The binder covered a patch of strands and loops on a tail protein from a viral metagenome. This surface combined exposed hydrophobic side chains, including a tryptophan and a phenylalanine, with several acidic residues and an arginine. The starting design, a 67-residue minibinder, lay against it with its first and third helices.

Target sequence: MRAQITHRMEKVGPETVAILDDVTSGTFTFRKSGWLRAIEWESSNYASAATFTIAIADADGFTLYTSGALAHDSSGYIADVNRIIVDEEHTVTVTTGDPGVGGASINVTLLMER

Starting binder: SAEQAANDAHSYKKLMRLIEEEGKDFPEKVEALREEIGGKSPDDMLEILDIMKNQLEEIKELKRQQQ

A model of the two together, with the target as the first chain:
């Protein structure tokens, strides 16, 4: 057998998604191929009691990944995402619903492996 | 899970389409890929997708070198 190839973890982000009062979601785009292995996130303490989600869609608009409900005023690490990302534009959507007065700020980092 | 399986199927179709499109000038590489992945079990889907991803990257690099 050939020697095992050593994989490297690389990051997309952190990207800050600002979601204003009376707005329900925000997005950013990225273009980087590889395996999406994990997502790190951090949320401000926004006024609404609503949880939020993180979703990732490919250039065809197909949703490759959607998180479960994530708590505001918190941070987390979503392991074992394991989605293949091809070399094209992808859209990350953070959906809080209306965060209320002061809005929300959600930082998202994608952990990718070549 | 059903979500994972649907995502894997979508990724497989997309990768194959892109490999065929990008690999028009490298038909022997596309055929070798089909033979390699065709011999694998569906239980090895993540491995199949990884092989396809790497082949697409290789084809794109070869095209870049031709320019």
């Amino acid at each position: 057998m050939r020697a095992q190839i050593t994989h490297r973890m690389e990051k997309v982000g952190p990207e800050t998604v600002a979601i204003l009062d009376d707005v329900t979601s925000g997005t950013f785009t990225f273009r980087k191929s590889g395996w999406l292995r994990a997502i790190e996130w951090e949320s401000s303490n926004y006024a609404s009691a609503a949880t939020f989600t993180i979703a990732i869609a490919d250039a065809d608009g197909f949703t490759l990944y959607t998180s479960g409900a994530l708590a505001h005023d918190s941070s987390g690490y979503i392991a074992d995402v394991n989605r293949i990302i091809v070399d094209e534009e992808h859209t990350v959507t953070v959906t809080t619903g209306d965060p209320g007065v002061g809005g929300a700020s959600i930082n998202v980092t994608l952990l990718m492996e070549r | 899970s059903a979500e994972q399986a649907a995502n894997d199927a979508h990724s497989y179709k997309k990768l194959m389409r892109l490999i065929e499109e990008e690999g028009k000038d490298f038909p022997e590489k596309v055929e070798a890929l089909r033979e390699e992945i065709g011999g694998k079990s569906p239980d090895d889907m993540l491995e199949i997708l990884d092989i396809m991803k790497n082949q697409l990257e290789e084809i794109k690099e070869l095209k870049r070198q031709q320019q």

All structures and binding effects described here were computed, and none was measured. Every edit was made to the binder, and each design was compared with the current lead, initially the starting sequence.

## Design 1: Gln4→Leu

Gln4, in the first helix, hydrogen-bonded to the target's Arg83. With leucine there, predicted affinity was about the same, and the edit was dropped. Leu4 only grazed Arg83, so that bond seemed dispensable in this setting.

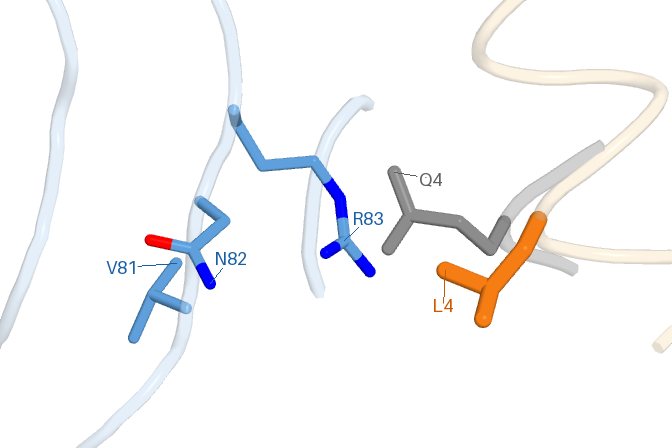
Gln4→Leu near the target's Asn82 and Arg83, with the old side chain gray, the new one orange and target residues blue. Throughout, dashed lines are the polar contacts of just the one model drawn; only those that persist from model to model count as bonds in the text.

## Design 2: Ser11→Met and Lys53→Phe

Ser11, in the first helix, brushed the target's Leu64 and Ile84, while Lys53, in the third, lay against Gly34 and Ile84. The pair brought a large predicted gain and became the current lead. Met11 rested on Ile84, and Phe53 spread over Ser33, Gly34, Ile84 and Val86. Greasy side chains probably suited this uncharged patch, though their separate contributions were unresolved.

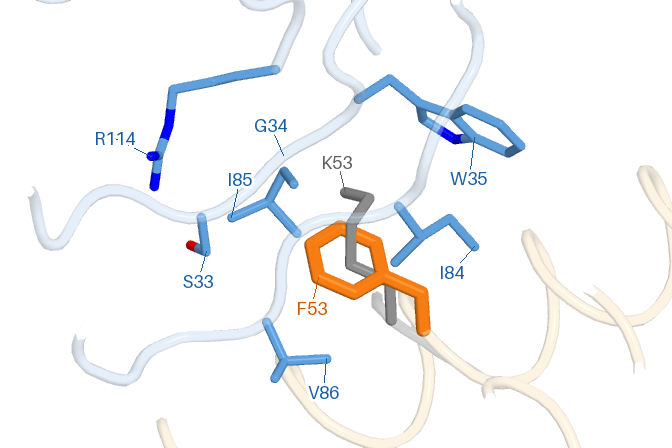
Lys53→Phe beside the target's Ser33, Gly34, Ile84 and Val86.

## Design 3: Glu3→Ser and His10→Leu

In the first helix, Glu3 formed a salt bridge with the target's Arg83, and His10 hydrogen-bonded to Asp58 while leaning on Phe62. This design was predicted to bind more weakly and was set aside. Neither replacement kept a steady contact, so either could have been responsible.

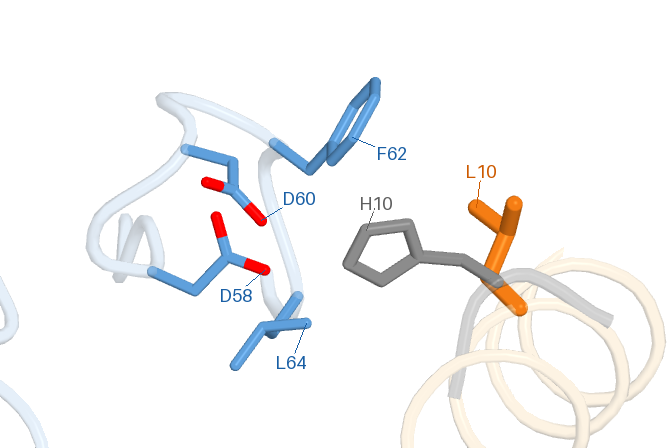
His10→Leu near the target's Asp58 and Phe62.

## Design 4: His10→Val and Phe53→Leu

His10 engaged the target's Asp58 and Phe62, and Phe53 covered Ser33, Gly34, Ile84 and Val86. Replacing both caused a large predicted loss, so the current lead stood. Val10 touched Phe62 but could not hydrogen-bond to Asp58. Leu53 kept Gly34 and Ile84 and reached Arg114, but left Ser33 and Val86. Losing the polar bond, the flat ring or both may have mattered.

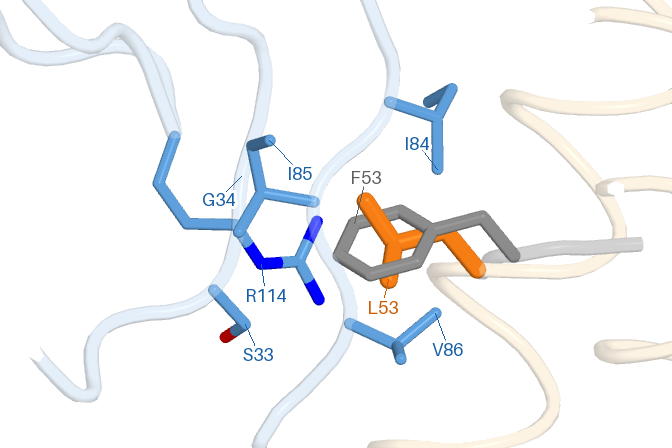
Phe53→Leu among the target's Ser33, Gly34, Ile84, Val86 and Arg114.

## Design 5: Lys60→Thr

The binder's Lys60, late in the third helix, paired with the target's Asp87. Threonine left predicted affinity essentially unchanged and was not kept. It made no lasting contact, suggesting that the salt bridge added little, as is common where water competes for the charges.

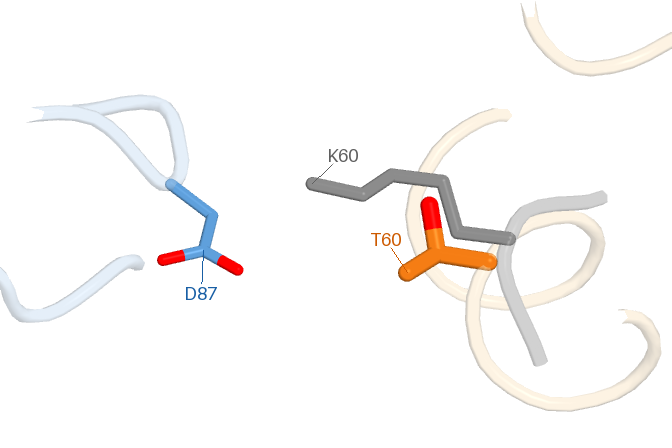
Lys60→Thr opposite the target's Asp87.

## Design 6: Asn7→Ser

Asn7, in the first helix, sat against the target's Leu64 and hydrogen-bonded to its backbone. The serine version was predicted to bind more tightly and became the current lead. Ser7 preserved both interactions and added a hydrogen bond to Arg83. Elsewhere, the binder's Gln4 reached the target's Asn82 backbone and Met11 met Leu64, although Phe53 left Val86. A shorter side chain perhaps let the helix settle better.

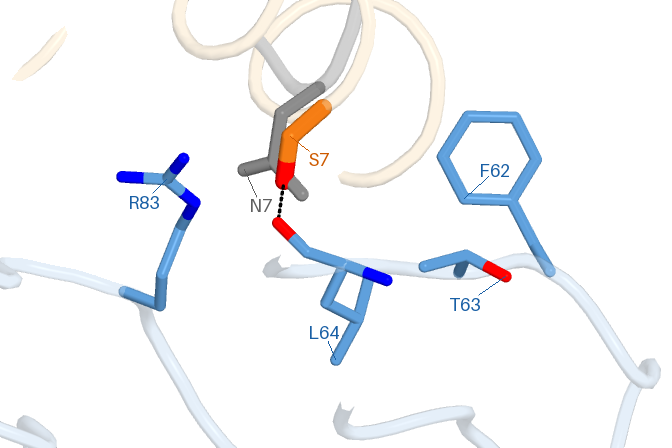
Asn7→Ser beside the target's Leu64 and Arg83.

## Design 7: Met11→Ala

Met11 lay across the target's Leu64 and Ile84. Trimming it to alanine was expected neither to help nor to hurt, and methionine stayed. Ala11 scarcely reached Ile84, so bulk here appeared optional, hinting that Phe53 had supplied most of the predicted gain in design 2.

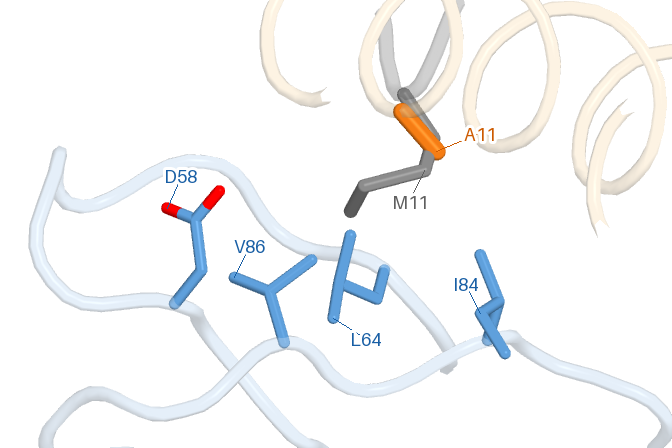
Met11→Ala near the target's Leu64 and Ile84.

## Design 8: Ala6→Lys and Asp44→Glu

Ala6, in the first helix, skimmed the target's Phe62, and Asp44, in a binder loop, had no regular partner. Predicted affinity held level, and neither edit was retained. Lys6 still only skimmed Phe62 and Glu44 remained free, consistent with both lying outside the main interface.

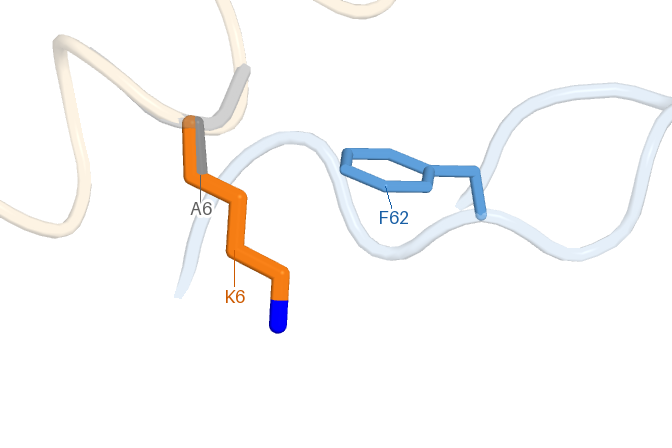
Ala6→Lys near the target's Phe62.

## Design 9: Glu3→Pro and Arg64→Thr

Glu3 bonded to the target's Thr66 backbone and paired with Arg83, while the binder's Arg64, ending the third helix, had no stable contact. There was no clear predicted gain or loss, so the current lead remained. Pro3 hardly touched Arg83, and Thr64 found no partner. Glu3 thus looked replaceable, making His10→Leu the likelier cause in design 3.

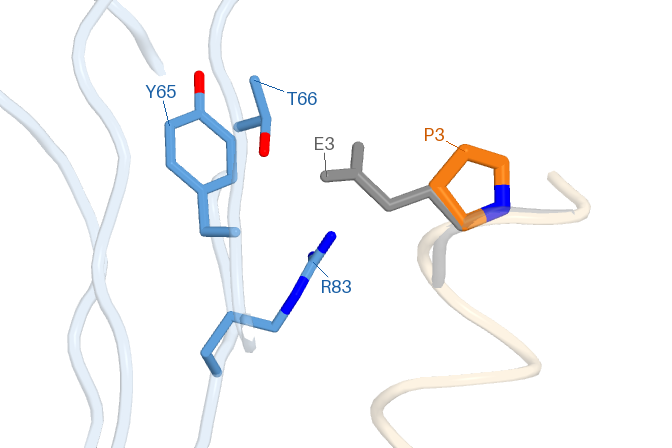
Glu3→Pro beside the target's Thr66 and Arg83.

## Design 10: Leu18→Met and Arg64→Ile

Leu18, in the first helix, rested on the target's Val86, and the binder's Arg64 was unengaged. The design was predicted to bind about as tightly and was not adopted. Met18 made the same hydrophobic contact, apparently serving equally well, and Ile64 stayed clear of the target.

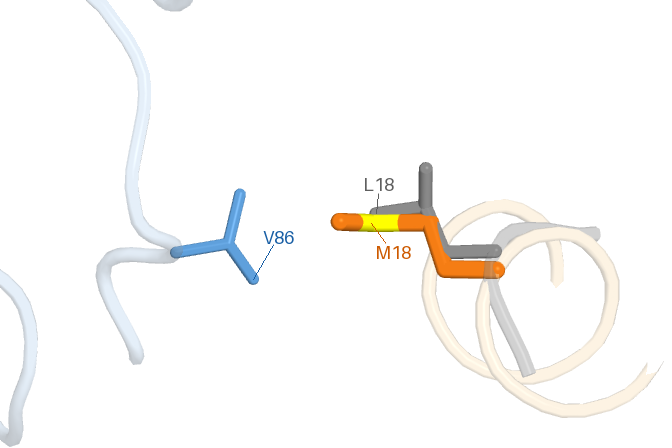
Leu18→Met against the target's Val86.

## Design 11: Ser7→Asn and Gln65→Met

Ser7 contacted the target's Leu64 and Arg83, whereas Gln65, at the binder's tail end, had no steady partner. Predicted affinity fell, and both edits were discarded. Met65 remained unengaged. Asn7 kept the Leu64 backbone bond and touched Phe62, but lost Arg83, and the supporting Gln4 and Met11 contacts from design 6 vanished. Reversing that earlier edit probably explained the loss.

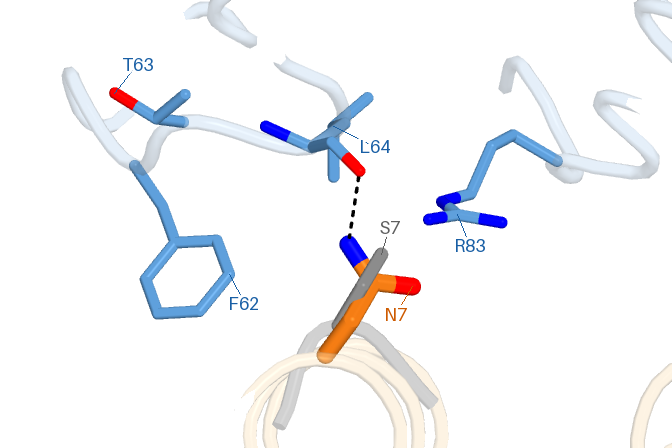
Ser7→Asn near the target's Phe62, Leu64 and Arg83.

## Design 12: Lys14→Asn and Leu18→Tyr

Lys14, in the first helix, formed salt bridges with the target's Asp58, Asp60 and Glu88, and Leu18 touched Val86. These edits were expected to hurt greatly and went no further. Asn14 managed only a hydrogen bond to Asp58, while Tyr18 kept Val86 and bonded to Glu88. Removing a positive charge from an acidic cluster was the likeliest cause, though tyrosine's bulk may have contributed.

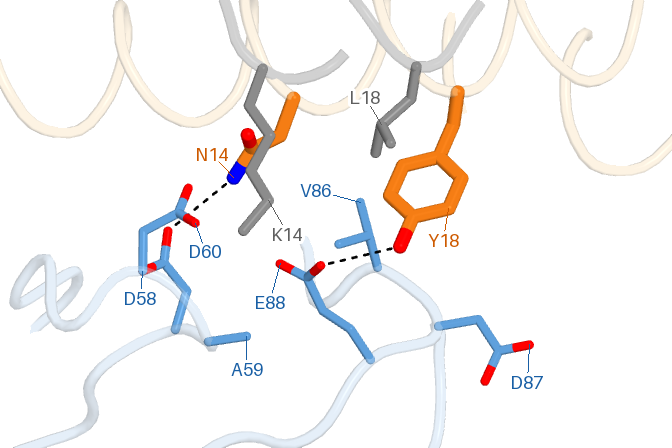
Lys14→Asn and Leu18→Tyr by the target's Asp58, Asp60, Val86 and Glu88.

## Design 13: Ala6→Arg and Leu46→Gln

Ala6 was at the fringe of the target's Phe62, and Leu46, in the third helix, lay on Trp35. Predicted affinity was higher, making this the current lead. Arg6 still only grazed Phe62, and Gln46 stayed on Trp35, so their own contacts did not explain the gain. Elsewhere, the binder's Glu3, Met11 and Leu49 picked up contacts with the target's Thr66, Val86 and Trp35, respectively.

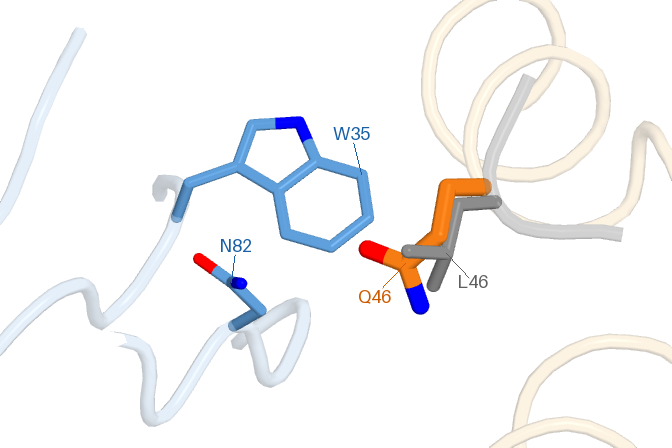
Leu46→Gln beside the target's Trp35.

## Design 14: Gln4→Gly and Phe53→Met

Gln4 hydrogen-bonded to the target's Arg83 and the Asn82 backbone, and Phe53 covered Ser33, Gly34 and Ile84. The result was a predicted loss, and the current lead was kept. Gly4 gave up those bonds, while Met53 touched Ile84 and Val86 but left Ser33 and Gly34. Either glycine's tendency to loosen helices or the missing ring could have been the reason.

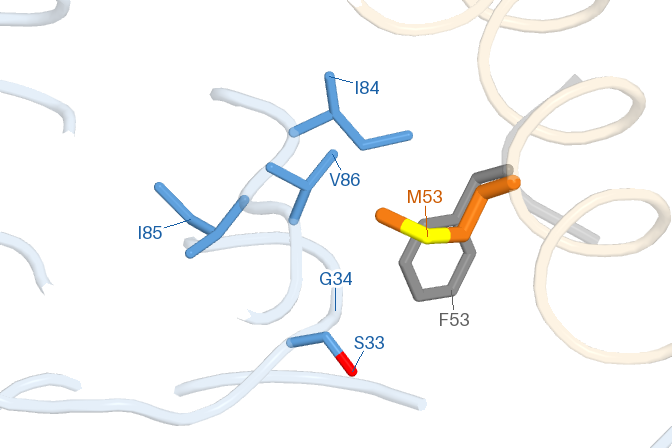
Phe53→Met near the target's Ser33, Gly34, Ile84 and Val86.

## Design 15: Gln4→Met and Arg6→His

Gln4 held the target's Asn82 and Arg83, and Arg6 brushed Phe62. Together the replacements were expected to hurt, so neither was carried forward. Met4 lay on Arg83 without hydrogen bonds, His6 pressed on Phe62, and the binder's Glu3 lost some contact around the target's Tyr65 and Thr66. Since leucine had been tolerated at position 4 earlier, the lost glutamine bonds were an uncertain explanation.

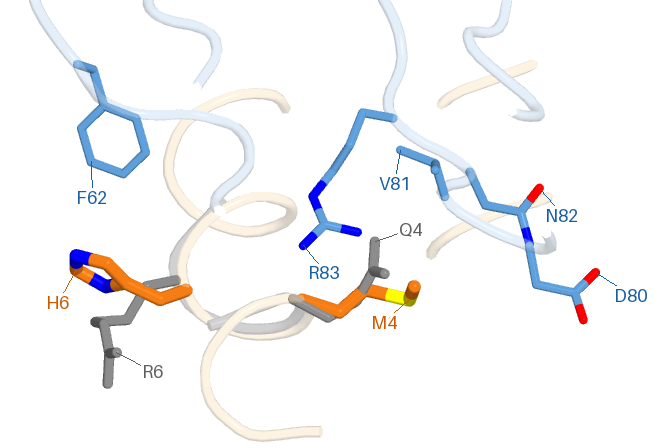
Gln4→Met and Arg6→His near the target's Phe62, Asn82 and Arg83.

## Design 16: Ser7→Gln and Gln55→Tyr

Ser7 nestled against the target's Leu64 and bonded to its backbone, while Gln55, in the third helix, had no consistent contact. This design was predicted to bind far more weakly and was abandoned. Gln7 kept Leu64 and added Phe62 and Arg83, and Tyr55 reached the target's Arg2, but the binder's Glu3 lost Tyr65 and Thr66. The longer glutamine may have displaced the helix tip, although tyrosine's role was unresolved.

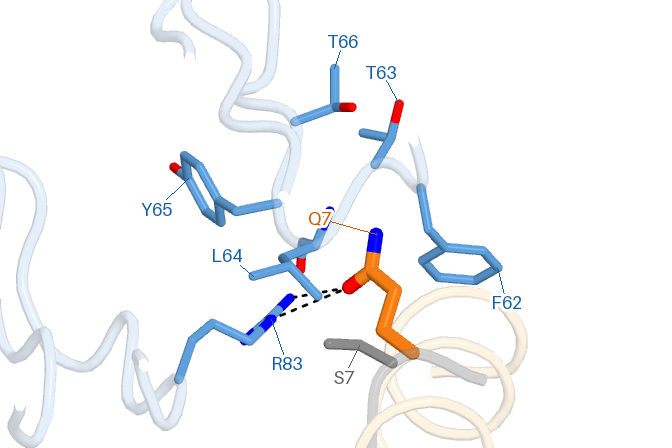
Ser7→Gln among the target's Phe62, Leu64, Thr66 and Arg83.

## Design 17: Ser7→Gly and Asn54→Lys

Ser7 again supplied the bond to the target's Leu64 backbone, and Asn54, in the third helix, was unengaged. Predicted affinity was lower, leaving the current lead in place. Gly7 lost Leu64 and only grazed Phe62, Lys54 met the target's Arg2 and Ile5, and the binder's Glu3 lost Tyr65 and Thr66. The missing hydroxyl, or a lysine close to an arginine, could have been responsible.

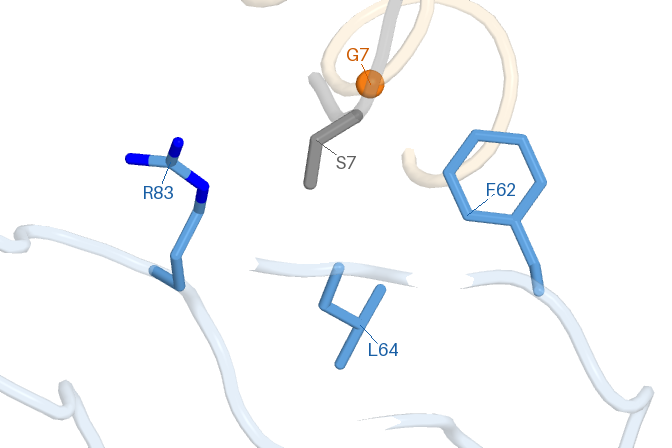
Ser7→Gly near the target's Phe62 and Leu64.

## What the target wanted

Design 13 was the best overall, carrying Ala6→Arg, Asn7→Ser, Ser11→Met, Leu46→Gln and Lys53→Phe. Its interface was modelled with confidence, and its predicted affinity was far higher than at the start.

Final binder: SAEQARSDAHMYKKLMRLIEEEGKDFPEKVEALREEIGGKSPDDMQEILDIMFNQLEEIKELKRQQQ

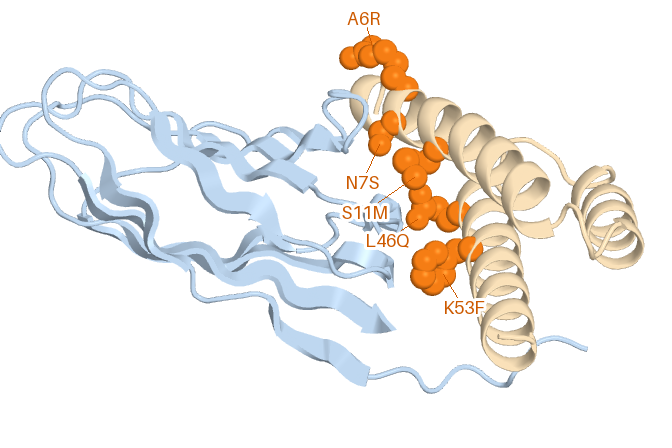
The final complex, with the target pale blue, the binder pale orange and side chains that differ from the start as orange spheres.

The predictions favored a small hydrogen-bonding residue, serine, at binder position 7, against the target's Leu64 backbone. Mostly on the evidence of paired edits, they also favored an aromatic ring at 53 over Ser33, Gly34 and Ile84, histidine at 10 between Asp58 and Phe62, and a positive charge at 14 among Asp58, Asp60 and Glu88. Arg6 and Gln46 were favored together, for unclear reasons. Leucine or methionine served at 18, and binder positions 3, 11, 44, 60 and 64 tolerated change.

The predictions argued against longer amides or glycine at 7, aliphatic replacements at 10 or 53, and removing the charge at 14. Extra contacts alone were no assurance of tighter predicted binding.